The target is small ribosomal subunit protein bS20 from Gemmatimonadota.

Target sequence: MPNIKSAKKRLRQNHTRRERNRTVRSEIRTRTKNLLQTESSDDAEAAYRKVASMLDTAARKGIVSEQAAARRKSRLARYVKGLS

Starting antibody Fv, numbered sequentially along each chain: VH: QVQLVESGGGVVRPGRSLRLSCAASGFNISRYALNWVRQAPGKGLEWVAYIHGVGGDIYYRDSVKGRFTISRDDSKNTLYLQMNSLRTEDTAVYYCARMRRPFFFPDDGHFGMDVWGLGTTVTVSS VL: DIVMTQSPLSLSVTPGEPASISCRSSQSLEDELLLDLLDWYLQKPGHSPQLLIYLGDVRASGVPDRFSGSGSGTEYTLKISRVEAEDVGVYYCMQGEGPPYTFGQGTKLEIK

Predicted starting complex, target first:
């Protein structure tokens, strides 16, 4: 008979992975919204670097597509550039 | 203080033309995308046209394409709407509105129209 | 065109009581990164529209915290925790996915 303990472990791992991915996307969403409310060029640039790093990491881990990450980075960079 | 003020509305017969102006003060329009939004008497809001702040990307609602032309003169800090071949269904109050810092591509969406003008009334009747 | 459908189209509220307005879109306004491209506007009687909420739940500058937005995908809600006399007017949702931009039909809020 298949090992019931191994099946339960895989279900828990999948649940944890989905929760982690949702948390990463939610944090990117929150930081993006905070960046878009920022009017200081210096603060916006610092916030952008953090969001961009998170987008790159999420894309490497397959949490978001590389195309979505690249589009978001490019558009946020233009927003920040428009503040100065 | 940030302000938009429309002018150029009036009463005209169908087939005629009007040019609306939207003068901005307290900010430079060169840094913003701008919209025209209209409201027919007793009706809801209807988006009419959009012009991007850089590069000049322009979009119209289908019912005004070929008849209306949105333009901007950044040196005069003014947005325009040239309205040709006017129809009775173009009767509305016309507002200009500033986008709150857009992304620079049309498919990004936008982050609200944060400044609106007072509106100018266009009446097209026989 | 993305169709935006509001409900109710009219509501009458006792001052101090909560109010809730729904907005439904014909396609998702949420992207892969959970940004909801949905605005709420208030047009007070005799005035121009004013921005209340953008990105689904972000209050515009100067908007009291009794206003809140929620929802995702195709269903969005504007809530007023305690209605005041100055809140009278017509509320519009608008999709921000891109041209052509489209508004809901409006919801008229009155005080009873």
């Amino acid at each position: 008979m298949p090992n019931i303990k191994s099946a339960k472990k895989r279900l828990r791992q999948n649940h944890t992975r989905r929760e982690r991915n949702r948390t990463v996307r939610s944090e990117i969403r929150t930081r993006t919204k905070n960046l878009l409310q920022t009017e200081s060029s210096d603060d916006a640039e610092a916030a952008y670097r953090k969001v961009a790093s998170m987008l790159d990491t999420a894309a490497r881990k397959g949490i978001v597509s590389e195309q979505a990450a690249a589009r978001r980075k490019s558009r946020l960079a233009r927003y920040v550039k428009g503040l100065s | 203080q940030v302000q938009l003020v429309e002018s150029g509305g009036g009463v005209v017969r169908p087939g005629r033309s009007l040019r609306l102006s939207c003068a901005a003060s307290g900010f430079n329009i060169s840094r913003y995308a701008l919209n025209w939004v209209r409201q027919a008497p007793g009706k809801g809001l209807e988006w009419v046209a959009y012009i991007h702040g850089v590069g000049g990307d322009i979009y119209y609602r289908d019912s005004v394409k070929g008849r209306f032309t949105i333009s901007r003169d950044d040196s005069k800090n003014t947005l325009y709407l040239q309205m040709n071949s006017l129809r009775t269904e173009d009767t509305a109050v016309y507002y200009c509105a500033r986008m709150r810092r857009p992304f620079f591509f049309p498919d990004d969406g936008h982050f609200g129209m944060d400044v609106w003008g007072l509106g100018t009334t266009v009446t097209v009747s026989s | 065109d993305i169709v935006m459908t509001q409900s109710p189209l009219s509501l009458s509220v006792t001052p101090g009581e909560p109010a809730s307005i729904s907005c439904r879109s014909s396609q998702s306004l949420e992207d892969e990164l959970l940004l909801d491209l949905l605005d709420w506007y208030l047009q007070k009687p005799g005035h121009s529209p004013q921005l209340l909420i953008y990105l689904g739940d972000v209050r515009a500058s100067g908007v009291p915290d009794r206003f809140s937005g929620s929802g995702s995908g195709t269903e969005y809600t504007l809530k007023i925790s305690r209605v005041e006399a100055e809140d009278v007017g017509v509320y519009y949702c608008m999709q921000g996915e891109g041209p052509p931009y489209t508004f809901g039909q409006g919801t008229k809020l009155e005080i009873k």

All structures and binding effects described here are computed predictions, not measurements.

## Round 1: Light-chain D31G, L34G and V58I

Q: In the light chain, D31 forms a salt bridge with target R72, L34 rests against target R25 and R29, and V58 meets target K33 and Q37. What happens with D31G, L34G and V58I together?

A: The variant is predicted to bind far better and becomes the best design so far. G31 has no stable contact, G34 keeps a backbone hydrogen bond to target R29, and I58 retains valine's partners. The antibody shifts, bringing light-chain E32 against target R72 and R75. Flexible glycines may let the loop resettle, though no single swap can take the credit.

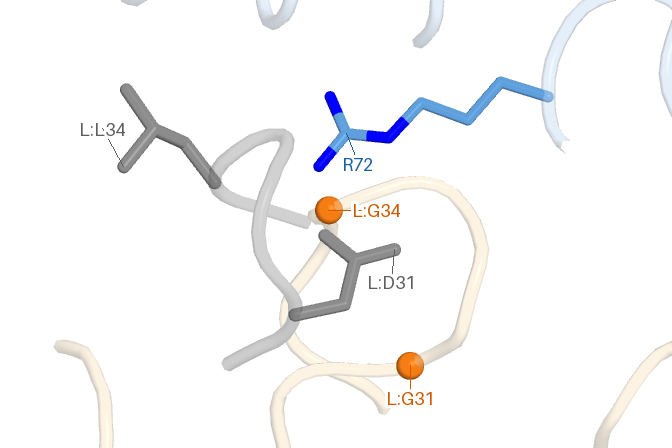
Light-chain L34G and D31G near target R72, with the old binder overlaid on the new pose, old side chains gray, new ones orange and target residues blue. Throughout, dashed lines are the polar contacts of just the one model drawn; some don't hold up in repeat predictions, and the text doesn't count them.

## Round 2: Light-chain D57Y

Q: Light-chain D57 makes a salt bridge with target K33. What does D57Y do?

A: Predicted binding is far worse, with no reliable placement on the target, so D57 stays. Tyrosine is bulky and neutral, and losing the charge pair is a likely cause.

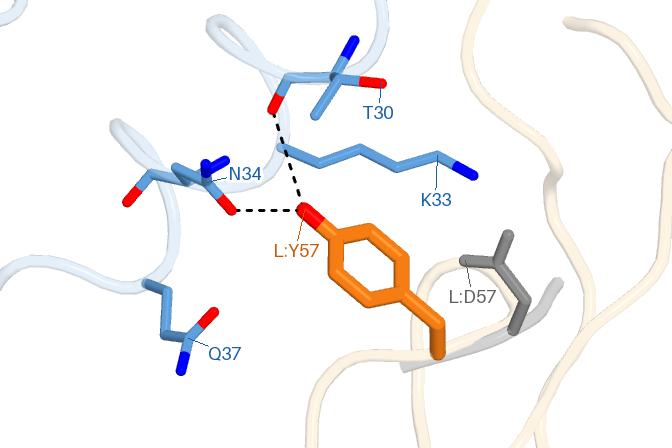
Light-chain D57Y with target T30, K33, N34 and Q37.

## Round 3: Heavy-chain R100L

Q: Heavy-chain R100 hydrogen-bonds to the backbone of target L36. How does R100L fare?

A: It is predicted to bind better, and the swap is kept. Leucine makes no lasting target contact, but heavy-chain F103 now reaches target G82, while heavy-chain R101 loses a hydrogen bond to target Y79. The benefit may be indirect, through loop shape or less positive charge near a basic surface.

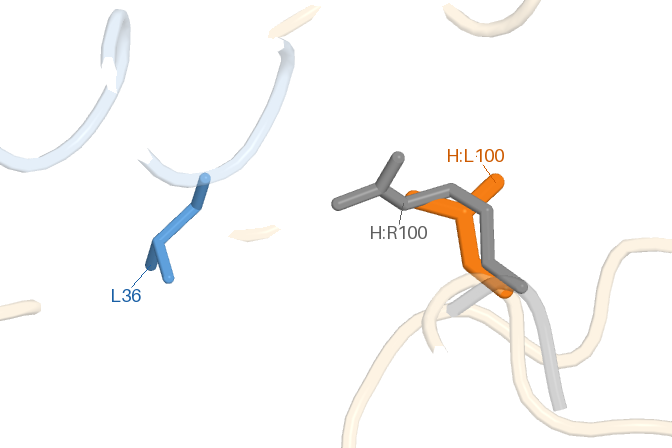
Heavy-chain R100L beside target L36.

## Round 4: Heavy-chain R101L

Q: Heavy-chain R101 hydrogen-bonds to the target backbone at L36 and Q37, forms a salt bridge with target E39 and leans on target Y79. What follows from R101L?

A: This design is predicted to bind better and becomes the best design so far. L101 nestles against target L36 and Y79, and heavy-chain F103 gains target L83. This nonpolar patch probably suits leucine, which avoids the cost of stripping water from a charge.

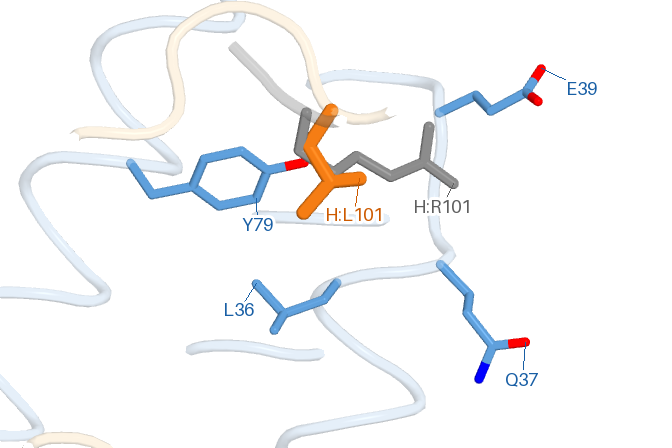
Heavy-chain R101L among target L36, Q37, E39 and Y79.

## Round 5: Heavy-chain L101I and D108T, light-chain G34L

Q: Heavy-chain L101 touches target L36 and Y79, heavy-chain D108 pairs with target R75 and R78, and light-chain G34 grazes target R29 and R72. How do L101I, D108T and G34L combine?

A: The combination is predicted to bind worse and is dropped. I101 keeps the same partners and L34 adds packing against target R25, I28 and R72, but T108 lacks aspartate's salt bridges. Lost charge pairing or loop flexibility could be responsible.

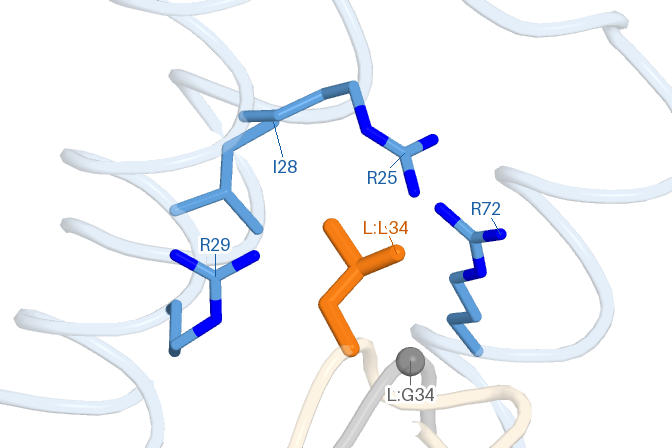
Light-chain G34L with target R25, I28, R29 and R72.

## Round 6: Light-chain L33N

Q: Light-chain L33 lies against target R72, R75 and L76. What is the effect of L33N?

A: With asparagine, the antibody is predicted to bind worse, so leucine remains. N33 still touches target R72 and makes a backbone hydrogen bond with it, but leaves R75 and L76. This spot seems to prefer a nonpolar group that can pack along the arginines' carbon stems.

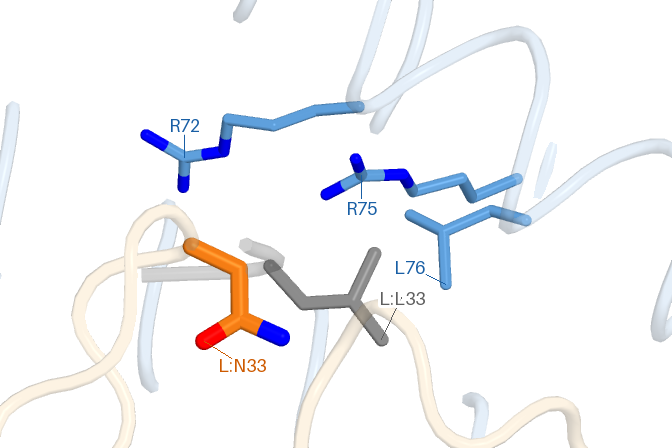
Light-chain L33N beside target R72, R75 and L76.

## Round 7: Heavy-chain D108Y, light-chain L35Y and I58D

Q: Heavy-chain D108 pairs with target R75 and R78. Light-chain L35 contacts target R29, T32 and K33, and light-chain I58 contacts target K33 and Q37. What comes of D108Y, L35Y and I58D?

A: The trio is predicted to bind far worse, and none is kept. No dependable complex emerges, so contacts cannot separate the effects of added bulk, moved charge and lost nonpolar surface.

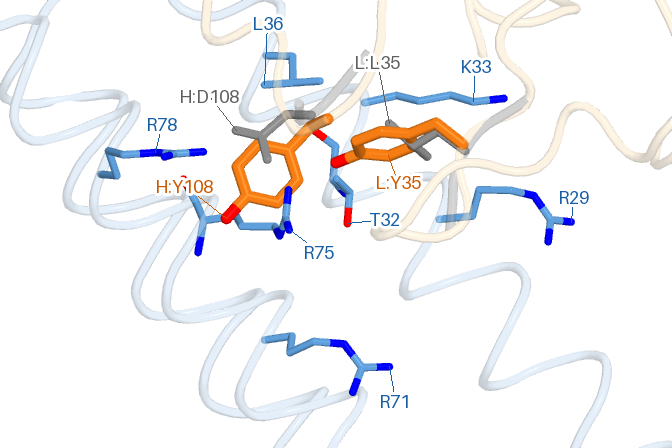
Heavy-chain D108Y and light-chain L35Y overlaid on the earlier pose, with target residues including R29, T32, K33, R75 and R78.

## Round 8: Light-chain L35G

Q: Light-chain L35 sits against target R29, T32 and K33. What if L35G removes its side chain?

A: The result is predicted to bind far worse, and its position on the target becomes uncertain. Leucine stays. Its packing across neighboring helical turns probably anchors the loop.

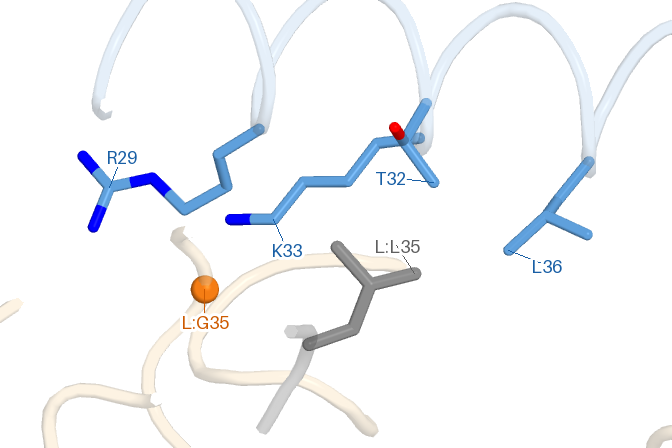
Light-chain L35G with target R29, T32, K33 and L36.

## Round 9: Light-chain G34V

Q: Light-chain G34 only brushes target R29 and R72. How does G34V compare?

A: It is predicted to bind far worse, so glycine is retained. Valine meets target R25 and R29, but the antibody moves: heavy-chain F103 leaves target L83, and heavy-chain D108 loses its salt bridge to target R78. Valine's branched side chain may restrict the loop's backbone, buying local contact at a cost elsewhere.

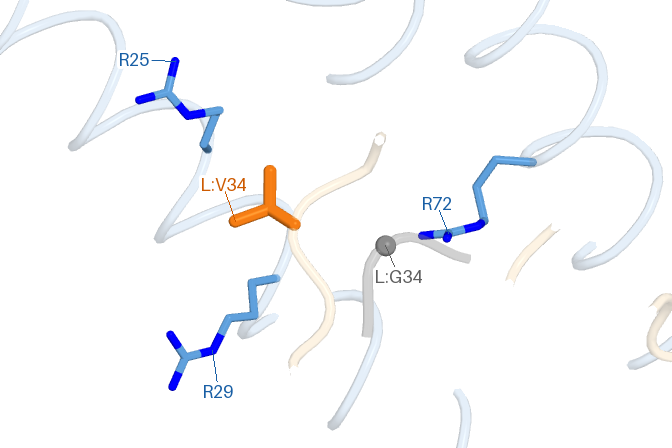
Light-chain G34V near target R25, R29 and R72.

## Round 10: Heavy-chain F104K

Q: Heavy-chain F104 rests on target L36 and Y79. What does F104K change?

A: The lysine version is predicted to bind worse and is set aside. K104 touches target G82 instead, while heavy-chain L101, F103 and F105 lose target Y79, G82 and R78, respectively. The aromatic ring likely holds this nonpolar cluster together.

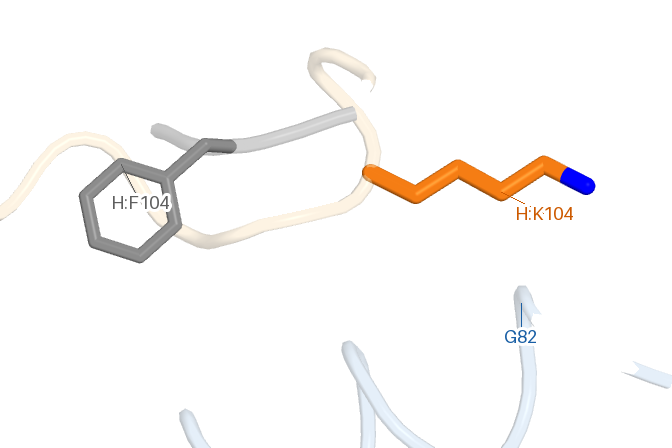
Heavy-chain F104K near target G82, with the old binder overlaid on the new pose.

## Round 11: Heavy-chain D108L and F111I, light-chain L33G

Q: Heavy-chain D108 pairs with target R75 and R78, heavy-chain F111 skims target L36, and light-chain L33 touches target R72, R75 and L76. Where do D108L, F111I and L33G lead?

A: Together they are predicted to bind far worse and are discarded. L108 touches target R75 without a salt bridge, I111 has no persistent contact, and G33 scarcely reaches target R72. Lost charge pairing and lost packing may both contribute.

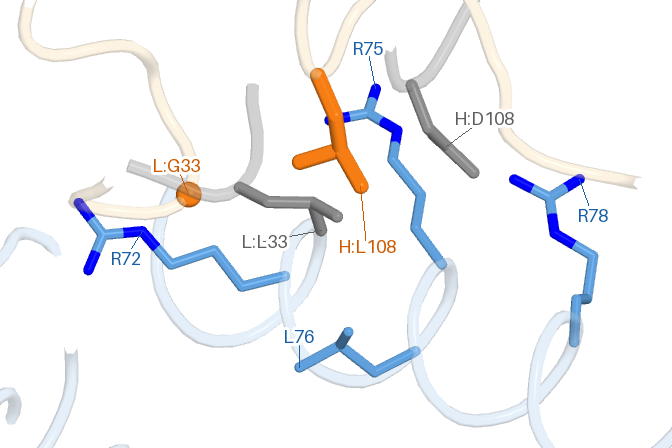
Heavy-chain D108L and light-chain L33G with target R72, R75, L76 and R78.

## Round 12: Light-chain L33D

Q: Light-chain L33 contacts target L76 and two target arginines, R72 and R75. What happens when L33D puts an acid there?

A: This variant is predicted to bind far worse, with no trustworthy pose, and L33 stays. As with asparagine, a polar group seems a poor substitute for leucine's packing, even with opposite charges nearby.

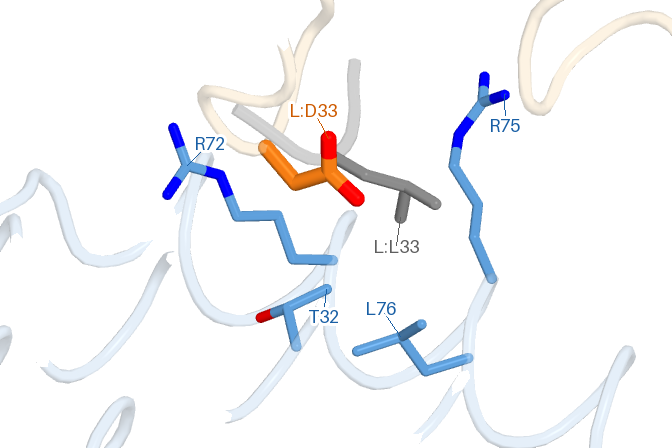
Light-chain L33D overlaid on the earlier pose, with target T32, R72, R75 and L76.

## Round 13: Light-chain L55Q

Q: Light-chain L55 makes only glancing contact with target K33 and L36. How does L55Q do?

A: Glutamine gives a design predicted to bind far worse, with no well-defined placement, so it is dropped. Leucine's faint contacts do not explain so large an effect.

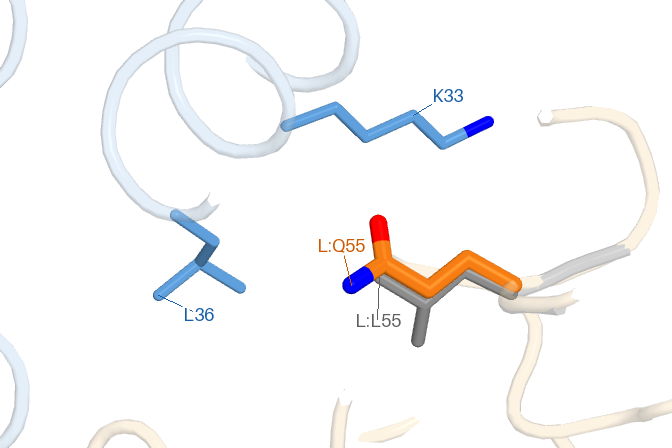
Light-chain L55Q overlaid on the earlier pose, beside target K33 and L36.

## Round 14: Heavy-chain F103M, light-chain G34Y and L35V

Q: Heavy-chain F103 covers target G82 and L83, light-chain G34 grazes target R29 and R72, and light-chain L35 meets target R29, T32 and K33. What do F103M, G34Y and L35V bring?

A: The set is predicted to bind far worse and is not carried forward. Y34 hydrogen-bonds to target R25 and lies against target I28, V64 and R72, but M103 loses target L83 and V35 loses target R29. The new contacts apparently cannot offset reduced packing elsewhere or a stiffer loop.

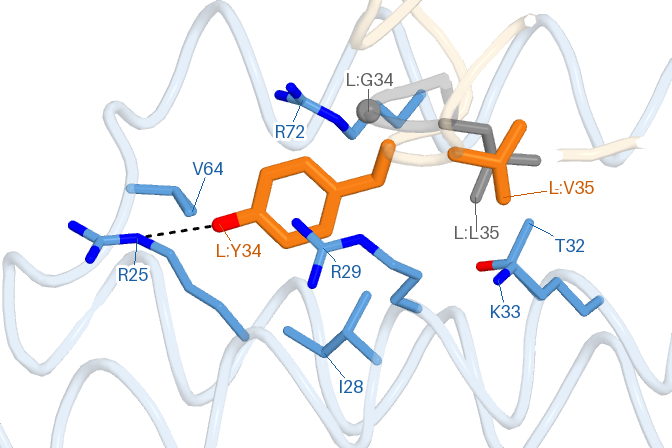
Light-chain G34Y and L35V with target R25, I28, R29, T32, K33, V64 and R72.

## Round 15: Heavy-chain L101Y, light-chain E30W and I58E

Q: Heavy-chain L101 contacts target L36 and Y79, light-chain E30 just reaches target R72, and light-chain I58 leans on target K33 and Q37. What about L101Y, E30W and I58E?

A: This design is predicted to bind far worse, leaving the best design so far unchanged. Without a reliable model of the complex, the cause remains open.

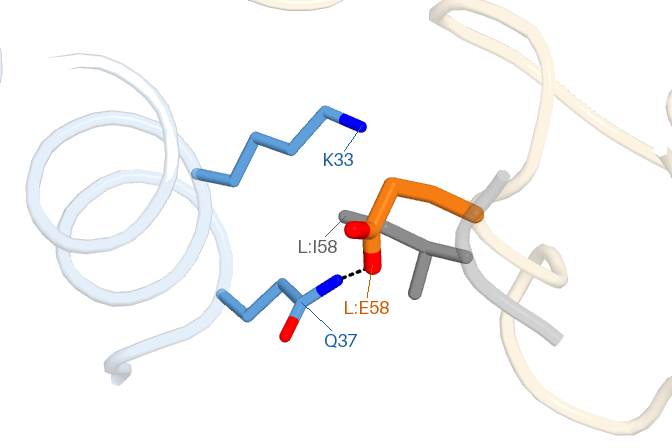
Light-chain I58E beside target K33 and Q37.

## What this target wants

The overall best design comes from round 4 and carries heavy-chain R100L and R101L with light-chain D31G, L34G and V58I. It is predicted to bind far better than the start, and its interface is modelled with confidence.

Final sequence: VH: QVQLVESGGGVVRPGRSLRLSCAASGFNISRYALNWVRQAPGKGLEWVAYIHGVGGDIYYRDSVKGRFTISRDDSKNTLYLQMNSLRTEDTAVYYCARMLLPFFFPDDGHFGMDVWGLGTTVTVSS VL: DIVMTQSPLSLSVTPGEPASISCRSSQSLEGELGLDLLDWYLQKPGHSPQLLIYLGDIRASGVPDRFSGSGSGTEYTLKISRVEAEDVGVYYCMQGEGPPYTFGQGTKLEIK

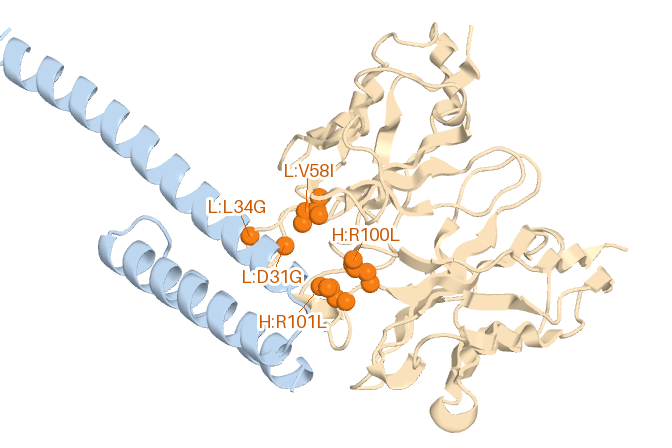
The final complex, with the target pale blue, the binder pale orange and side chains that differ from the start as orange spheres.

The predictions favor a nonpolar cluster of heavy-chain L101, F103 and F104 over target L36, Y79, G82 and L83, with heavy-chain F105 against target R78. Acids complement the basic residues nearby: heavy-chain D107 and D108 pair with target R75 and R78, light-chain E32 with target R71, and light-chain D57 with target K33.

In the light chain, the predictions favor leucines at 33 and 35, which pack along the target's helices, and at 55, for less obvious reasons. Glycine fares best at light-chain 34, although only valine is compared with it in isolation. Light-chain I58 adds packing against target K33 and Q37, but is never tested alone.

The predictions argue against positive charge at heavy-chain 100, 101 and 104, polar side chains at light-chain 33 and 55, and giving up the acid at light-chain 57. Even on this basic target, a position beside an arginine may call for leucine over an acid, and extra local contacts need not improve predicted binding.